The target is chromate reductase from Sphingopyxis.

Target sequence: MPDVAVLIGSLRQNSFSRRLADAIARVSGPRLTFRMPDLRLPLYDDDEFRDAPPESVAAMKACVSAADAILFVTPEHNRSIPAALKNTIDWGSRPRGQSCWAGKPAAIVGGSIGLRGAAIAQAHLRSMLVSLECRLLGQPELYIHYTPDNLAALESPGTDQVLAGFAAKFEAWILHQSERRETRP

Starting binder: GISIPEQYQNYFTIIERKEDEDPEYADDDDDGLVNILIIINKKGEIIAILRQLGDNVYQILEQ

This is the structural model for those sequences.
Amino acid sequence: MPDVAVLIGSLRQNSFSRRLADAIARVSGPRLTFRMPDLRLPLYDDDEFRDAPPESVAAMKACVSAADAILFVTPEHNRSIPAALKNTIDWGSRPRGQSCWAGKPAAIVGGSIGLRGAAIAQAHLRSMLVSLECRLLGQPELYIHYTPDNLAALESPGTDQVLAGFAAKFEAWILHQSERRETRP
Amino acid sequence: GISIPEQYQNYFTIIERKEDEDPEYADDDDDGLVNILIIINKKGEIIAILRQLGDNVYQILEQ
Repeated sequence: MPDVAVLIGSLRQNSFSRRLADAIARVSGPRLTFRMPDLRLPLYDDDEFRDAPPESVAAMKACVSAADAILFVTPEHNRSIPAALKNTIDWGSRPRGQSCWAGKPAAIVGGSIGLRGAAIAQAHLRSMLVSLECRLLGQPELYIHYTPDNLAALESPGTDQVLAGFAAKFEAWILHQSERRETRP
Repeated sequence: GISIPEQYQNYFTIIERKEDEDPEYADDDDDGLVNILIIINKKGEIIAILRQLGDNVYQILEQ
């Protein structure tokens, strides 16, 4: 049963991104299990590795490293991913040779009040993760547009139907990537 | 790019970008991918599924 680290770009407890992550988790059980590490990390600073990384960073890296896959759930802040998510990616990539991203199956979802459903943030994130050698699910890409008045549709049968289809594709991707990793010397 | 018909811009919309399953449109030299818009009302029901053919140009798949 694949174990998924879920990285939620918004730090707000009741954010759309948190609720989207919860909705995907709900339609994925019991076939996928989900963990959500805390992304309230100190600002990345290379000098912080001299003795050991901050405990919060070590905990985040341990969570991601132990997982079979990563689900990134992002809004769009200033035409990119949120600062907390970028900072997490930076910490996870260091020290050199100890990346928690490389070789990891991953997928991206996101939404916003904007009509493009955080499309620019998702494009930036794809570029970062390709460079870091994540094994990204290529299709489908999911972009969600919502308004304050219709936000409750996130937790609805219609949305569940679409998210279950995505979760099935993600599960198949994780299993396929696990077989490739096991067969490499 | 992604666009949503004006009449649906106040609806919860999931946009799936994936391989186009309609053979008539499968010859797109760009990448063969299409945006499918899934429109969901406040009751949580899917009320429309659209294929985006271009900016502000759509084909209705379900209604």

All structures and outcomes here are computed, and none has been confirmed by experiment.

## Variant 1

The substitutions are Q9K, Y11F, I14A and K18Q. In the starting binder, our first baseline, strand residue I14 packs against target I144, T159 and V162. Q9 contacts target L115 and H145, Y11 grazes H145 and N150, and K18 rests on P140.

The resulting binder is predicted to be much looser than the baseline. A14 reaches only target V162, and K9 loses L115. Alanine probably leaves a hydrophobic patch underfilled, though the other substitutions may contribute.

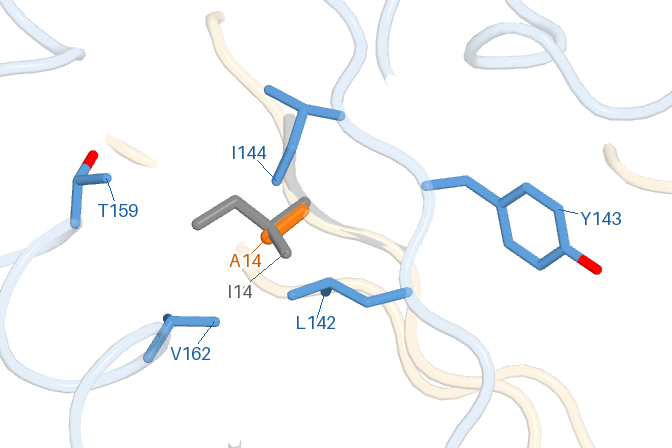
I14A beside target I144, T159 and V162, with the old side chain gray, the new one orange and target residues blue. In every panel, a dashed line is a polar contact in that particular model; only those that persist from model to model count as bonds in the text.

## Variant 2

I14N and E16V alter neighboring positions on the binder's first strand. I14 covers the patch around target I144, while E16 lies against L142 and V162.

Predicted binding trails the baseline by a wide margin, and the model cannot place the binder reliably. A polar asparagine plausibly suits the greasy patch poorly, but its effect cannot be separated from that of E16V.

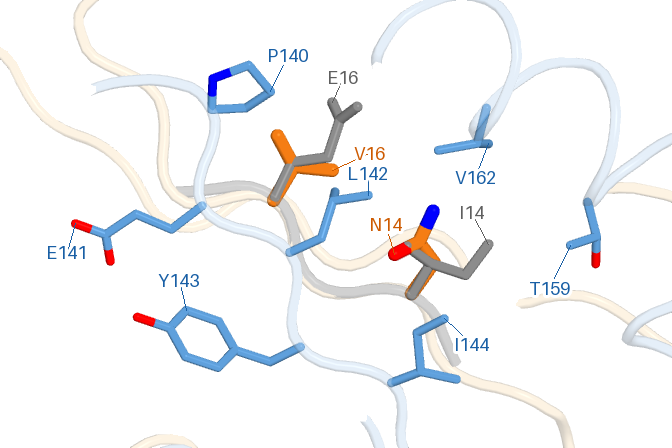
I14N and E16V laid onto the baseline pose, near target L142, I144 and V162.

## Variant 3

Next come T13V and K18V. T13 pairs its backbone with target H145 and packs against it, and K18 touches target P140.

Predicted affinity is roughly maintained, so the baseline stays. Both valines preserve the old contacts, and binder Y11 gains a backbone hydrogen bond to target N150. Valine resembles threonine in shape and suits strands, which may explain the tolerance.

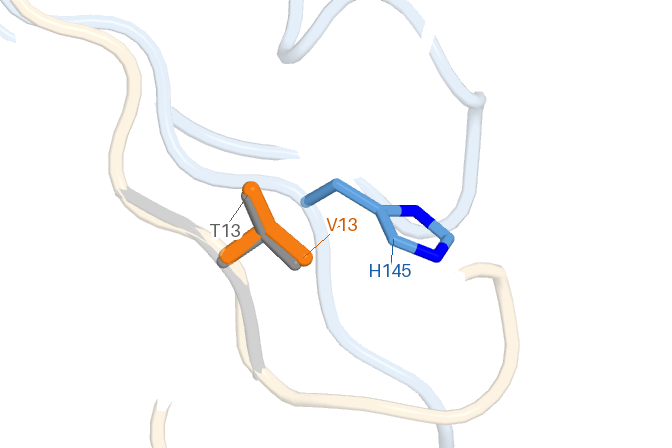
T13V beside target H145.

## Variant 4

This variant combines N10A, Y11H, I40T and K42I. Loop residue N10 makes a backbone hydrogen bond to target N150, which Y11 grazes. I40, on the second strand, packs against target T159, and K42 against D149.

The result is a much looser binder in the prediction, with no dependable pose. Losing hydrophobic bulk at binder position 40 or the positive charge near target D149 could matter, but there are no contacts to settle it.

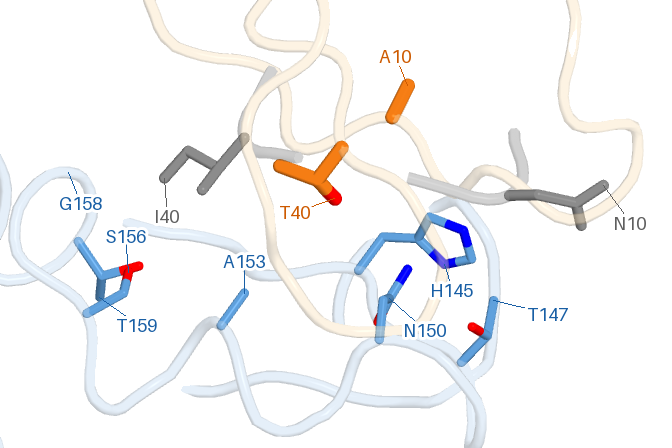
I40T and N10A laid onto the baseline pose, near target N150 and T159.

## Variant 5

Here the binder receives N10D, T13V, E16M and E19K. N10 and E19 make backbone hydrogen bonds to target N150 and Q139, respectively. T13 pairs with target H145, and E16 lies on L142 and V162.

Predicted binding surpasses the baseline, and all four substitutions are carried forward. M16 packs against target P140 and L142. D10 and V13 keep their predecessors' contacts, Y11 bonds to target N150, and K19 only brushes Q139. Replacing a charge with flexible, nonpolar methionine on a hydrophobic surface is a plausible source of the gain, although it is not tested alone.

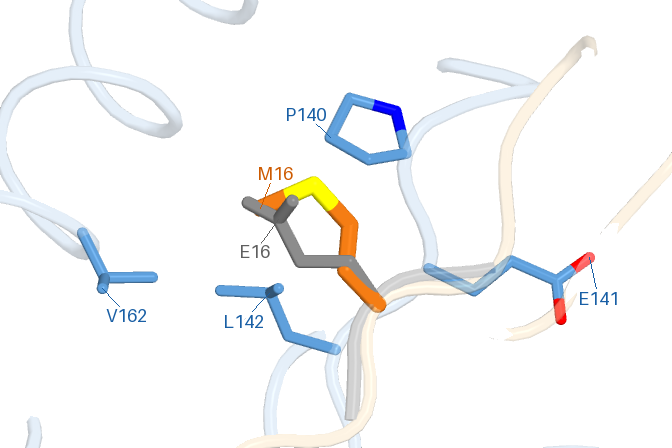
E16M beside target P140, L142 and V162.

## Variant 6

K18V is now paired with D30P. K18 rests on target P140, while loop residue D30 has no lasting contact with the target.

Predicted affinity increases, and this variant becomes the baseline. V18 still touches target P140, M16 adds V162, and P30 forms no stable contact. Valine may steady the strand and proline may stiffen the loop. Since K18V brought no clear gain alongside T13V in variant 3, valine cannot simply be given the credit.

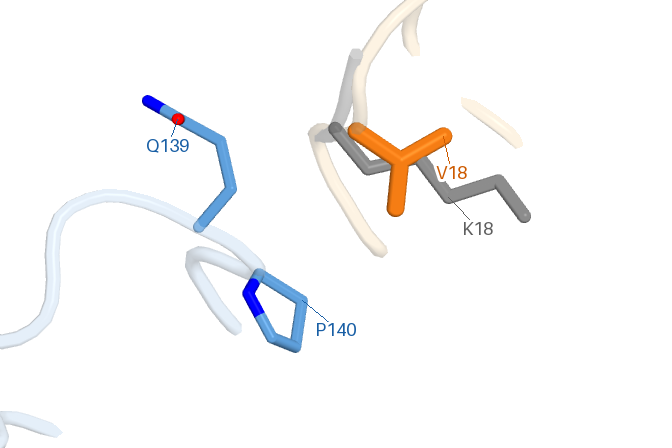
K18V beside target Q139 and P140.

## Variant 7

The substitutions are Q9Y, D10E, M16E and R17N. Q9 contacts target L115 and H145, D10 bonds to N150, and M16 spans P140, L142 and V162. R17 pairs its backbone with target E141 and packs against it.

This binder is modelled as looser than the baseline. Y9, E10 and N17 retain the old contacts, but E16 keeps only target V162. Reduced hydrophobic packing is a likely cost, as is removing a positive charge beside acidic target E141.

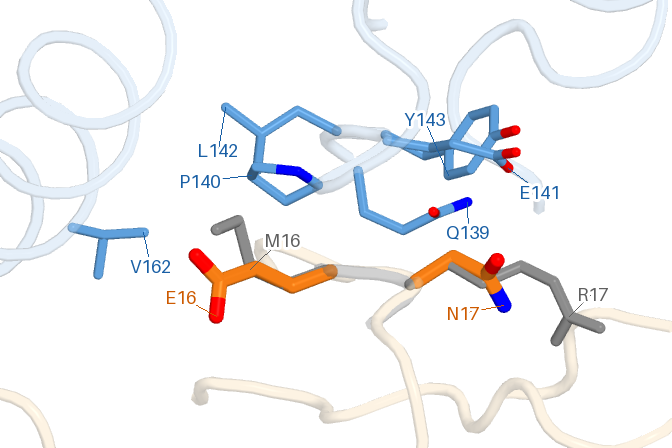
R17N and M16E near target P140, E141, L142 and V162.

## Variant 8

This variant carries I2V, Y11W, F12Y and L33Y. F12 sits in a pocket formed by target F16, I144, Y146, N150, A153, L154 and T159. I2 touches target R116 and Y143, Y11 bonds to N150, and L33 packs against Q139.

Computed binding falls far behind the baseline. Y12 stays in the pocket and hydrogen-bonds to target T159, while Y33 keeps Q139. V2 loses target Y143, and W11 loses the bond to N150. Burying a hydroxyl may cost more than its new bond repays, though the other losses could also explain the drop.

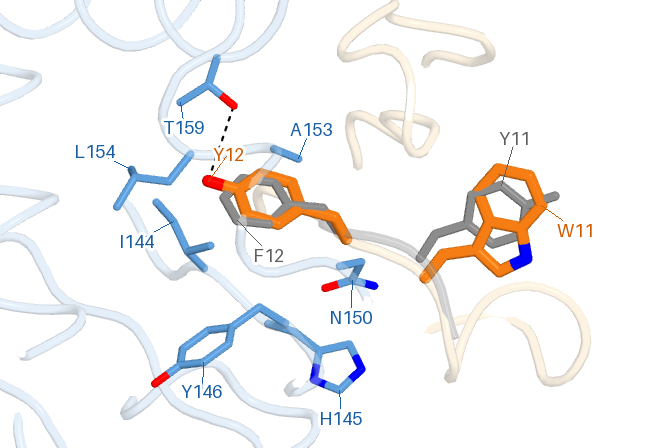
F12Y and Y11W near target I144, Y146, N150 and T159.

## Variant 9

V13Q, I14V, R17A and G44M come together. V13 and R17 pair with target H145 and E141, and I14 now covers L142 as well as I144, T159 and V162. Loop residue G44 makes a backbone hydrogen bond with target G158.

Predicted affinity decreases sharply. Q13 and A17 preserve the strand pairing, but V14 loses target L142. M44 gives up the G158 bond and touches target A152, A153 and S156. Valine may be too short for the patch, and the loop may need glycine to approach closely.

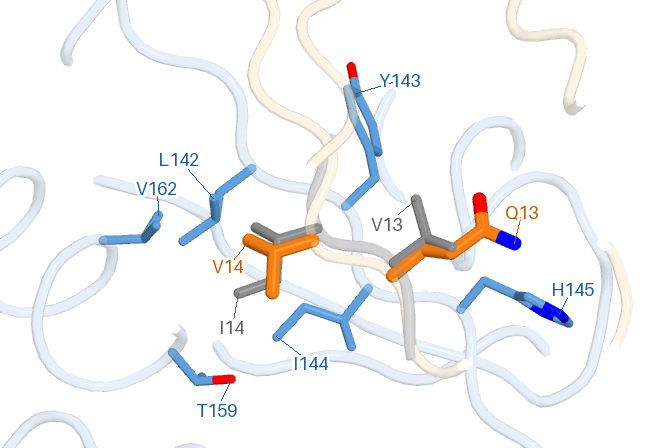
I14V and V13Q near target L142, I144 and H145.

## Variant 10

The substitutions are I4L, F12G, I14S and G44T. I4 packs against target L115 and H145, F12 fills its pocket, I14 covers the adjacent patch, and G44 bonds to target G158.

The model predicts a far looser binder and finds no trustworthy placement for it. Removing the large hydrophobic side chains at binder positions 12 and 14 together probably strips out the core of the interface.

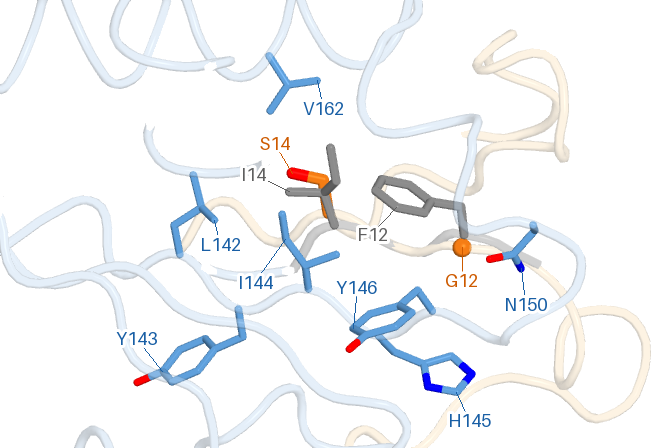
F12G and I14S laid onto the baseline pose, near target I144, Y146 and V162.

## Variant 11

This variant combines R17G, K19M, L33V and I46L. R17 lies against target E141, K19 brushes Q139, L33 packs against Q139, and loop residue I46 against G158.

Predicted binding trails the baseline. G17 keeps only the backbone pairing, V33 makes glancing contacts, and L46 loses steady contact. M19 gains a backbone bond to target Q139, but M16 slips off L142 and V162. Glycine's flexibility may loosen this end of the strand.

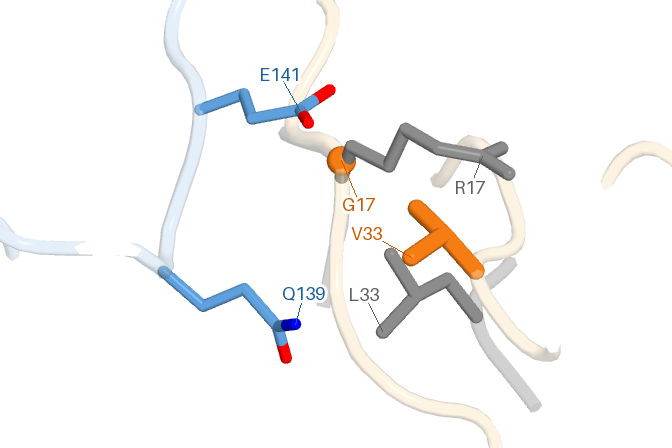
R17G and L33V near target Q139 and E141.

## Variant 12

M16D and L33K replace nonpolar side chains with charged ones. M16 covers target P140, L142 and V162, and L33 touches Q139.

Modelled affinity decreases. D16 contacts only target L142. K33 hydrogen-bonds to the backbone of target G138, and both K33 and R17 form salt bridges with E141. These polar gains apparently fail to offset the lost packing, perhaps because exposed salt bridges compete with water.

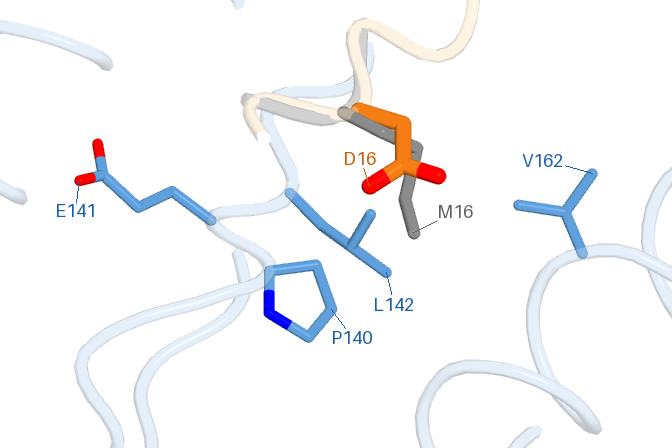
M16D beside target P140, L142 and V162.

## Variant 13

Next are D10T and R17A. D10 makes a backbone hydrogen bond to target N150, and R17 pairs with and packs against E141.

The resulting binder is expected to be looser than the baseline. Both positions keep their contacts, while L33 gains target E141 and M16 loses L142. The contacts explain little here. Arginine's attraction to target E141 may matter, but D10T could also be responsible.

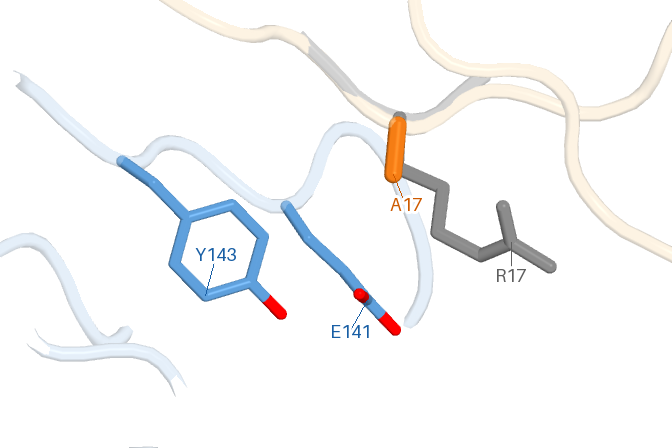
R17A beside target E141 and Y143.

## Variant 14

F12A and V13L alter the start of the first strand. F12 occupies the pocket lined by target I144, Y146 and L154, and V13 pairs with H145.

Predicted binding lags far behind the baseline. L13 keeps the pairing, but A12 touches only target Y146 and N150. Binder I2 also loses target R116 and Y143, and I4 loses L115. The emptied pocket is the likeliest cause.

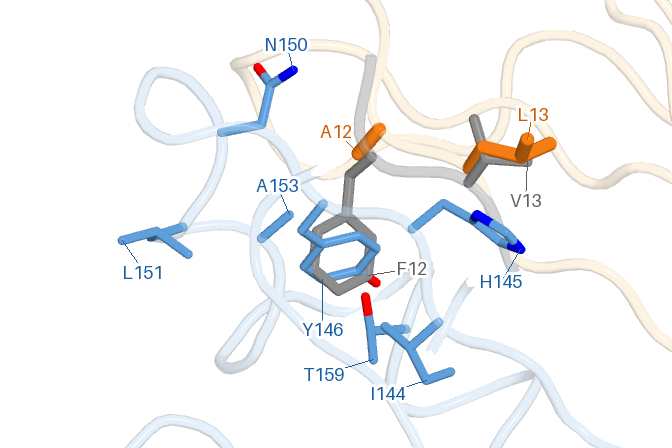
F12A and V13L near target I144, H145, Y146 and N150.

## Variant 15

The substitutions are F12N and M16A. F12 fills the target's pocket, and M16 spans target P140, L142 and V162.

Predicted affinity decreases. N12 packs against target Y146 and N150 and hydrogen-bonds to the backbone of T147 and N150, while A16 merely grazes E141 and L142. The loss is smaller than in variant 14, possibly because these bonds partly compensate for the missing ring.

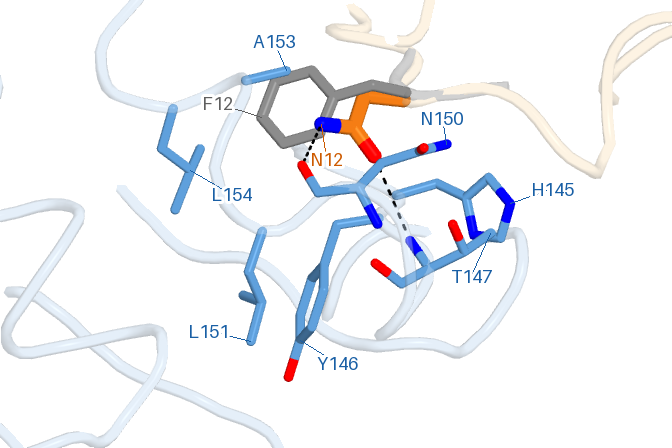
F12N beside target Y146, T147 and N150.

## Variant 16

This variant carries D10P, I14V, R17H and K19E. D10 bonds to target N150, I14 covers the patch from L142 to T159, R17 pairs with E141, and K19 brushes Q139.

It is predicted to bind much more loosely than the baseline. P10 and H17 keep the old contacts, and E19 gains a backbone bond to target Q139. V14 loses target T159, and M16 loses L142 and V162. As in variant 9, shortening I14 may weaken the packing, though it again changes alongside R17.

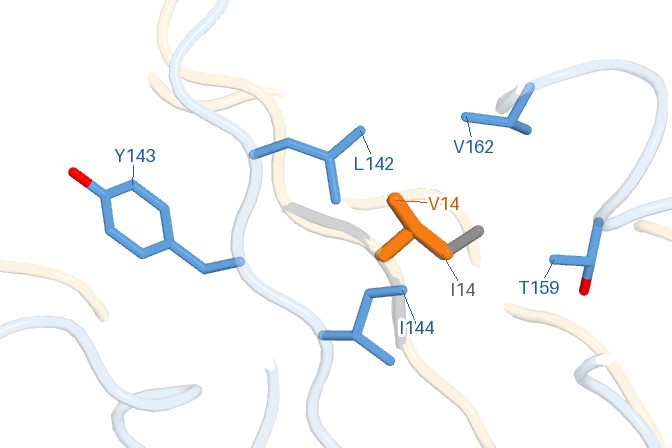
I14V beside target L142, I144, T159 and V162.

## What the predictions favor

The best design is variant 6, which carries N10D, T13V, E16M, K18V, E19K and D30P. It has a confidently modelled interface and is predicted to bind much more tightly than the starting binder.

Final binder: GISIPEQYQDYFVIIMRVKDEDPEYADDDPDGLVNILIIINKKGEIIAILRQLGDNVYQILEQ

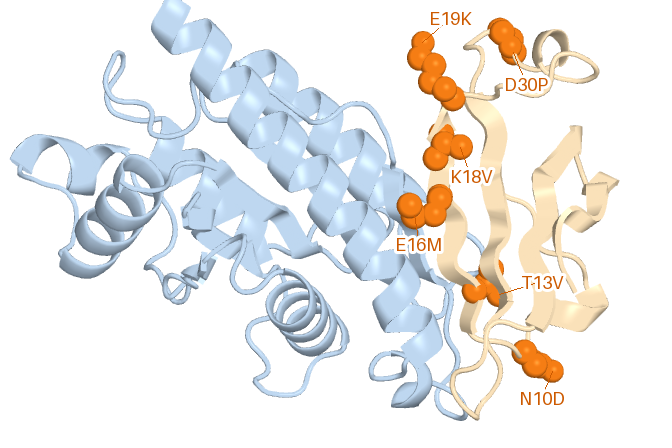
The final complex, with the target pale blue, the binder pale orange and side chains that differ from the start as orange spheres.

The predictions favor a binder strand that pairs with the target's own, through binder positions 13, 15 and 17 to target H145, Y143 and E141. Between these, the interface relies on nonpolar side chains: phenylalanine at 12 for the pocket, isoleucine at 14 for the adjoining patch, and methionine at 16 over target P140, L142 and V162. Every variant that changes F12 or I14 ranks lower, as does every one that replaces R17 beside target E141, though always with other substitutions present.

Valine is accommodated at binder positions 13 and 18. At the margins, the best design keeps I2 and I4 against target R116 and L115, and G44 close to G158. The predictions argue against smaller or more polar residues at binder positions 12 and 14, acidic residues at 16, and trading hydrophobic packing for extra hydrogen bonds or salt bridges.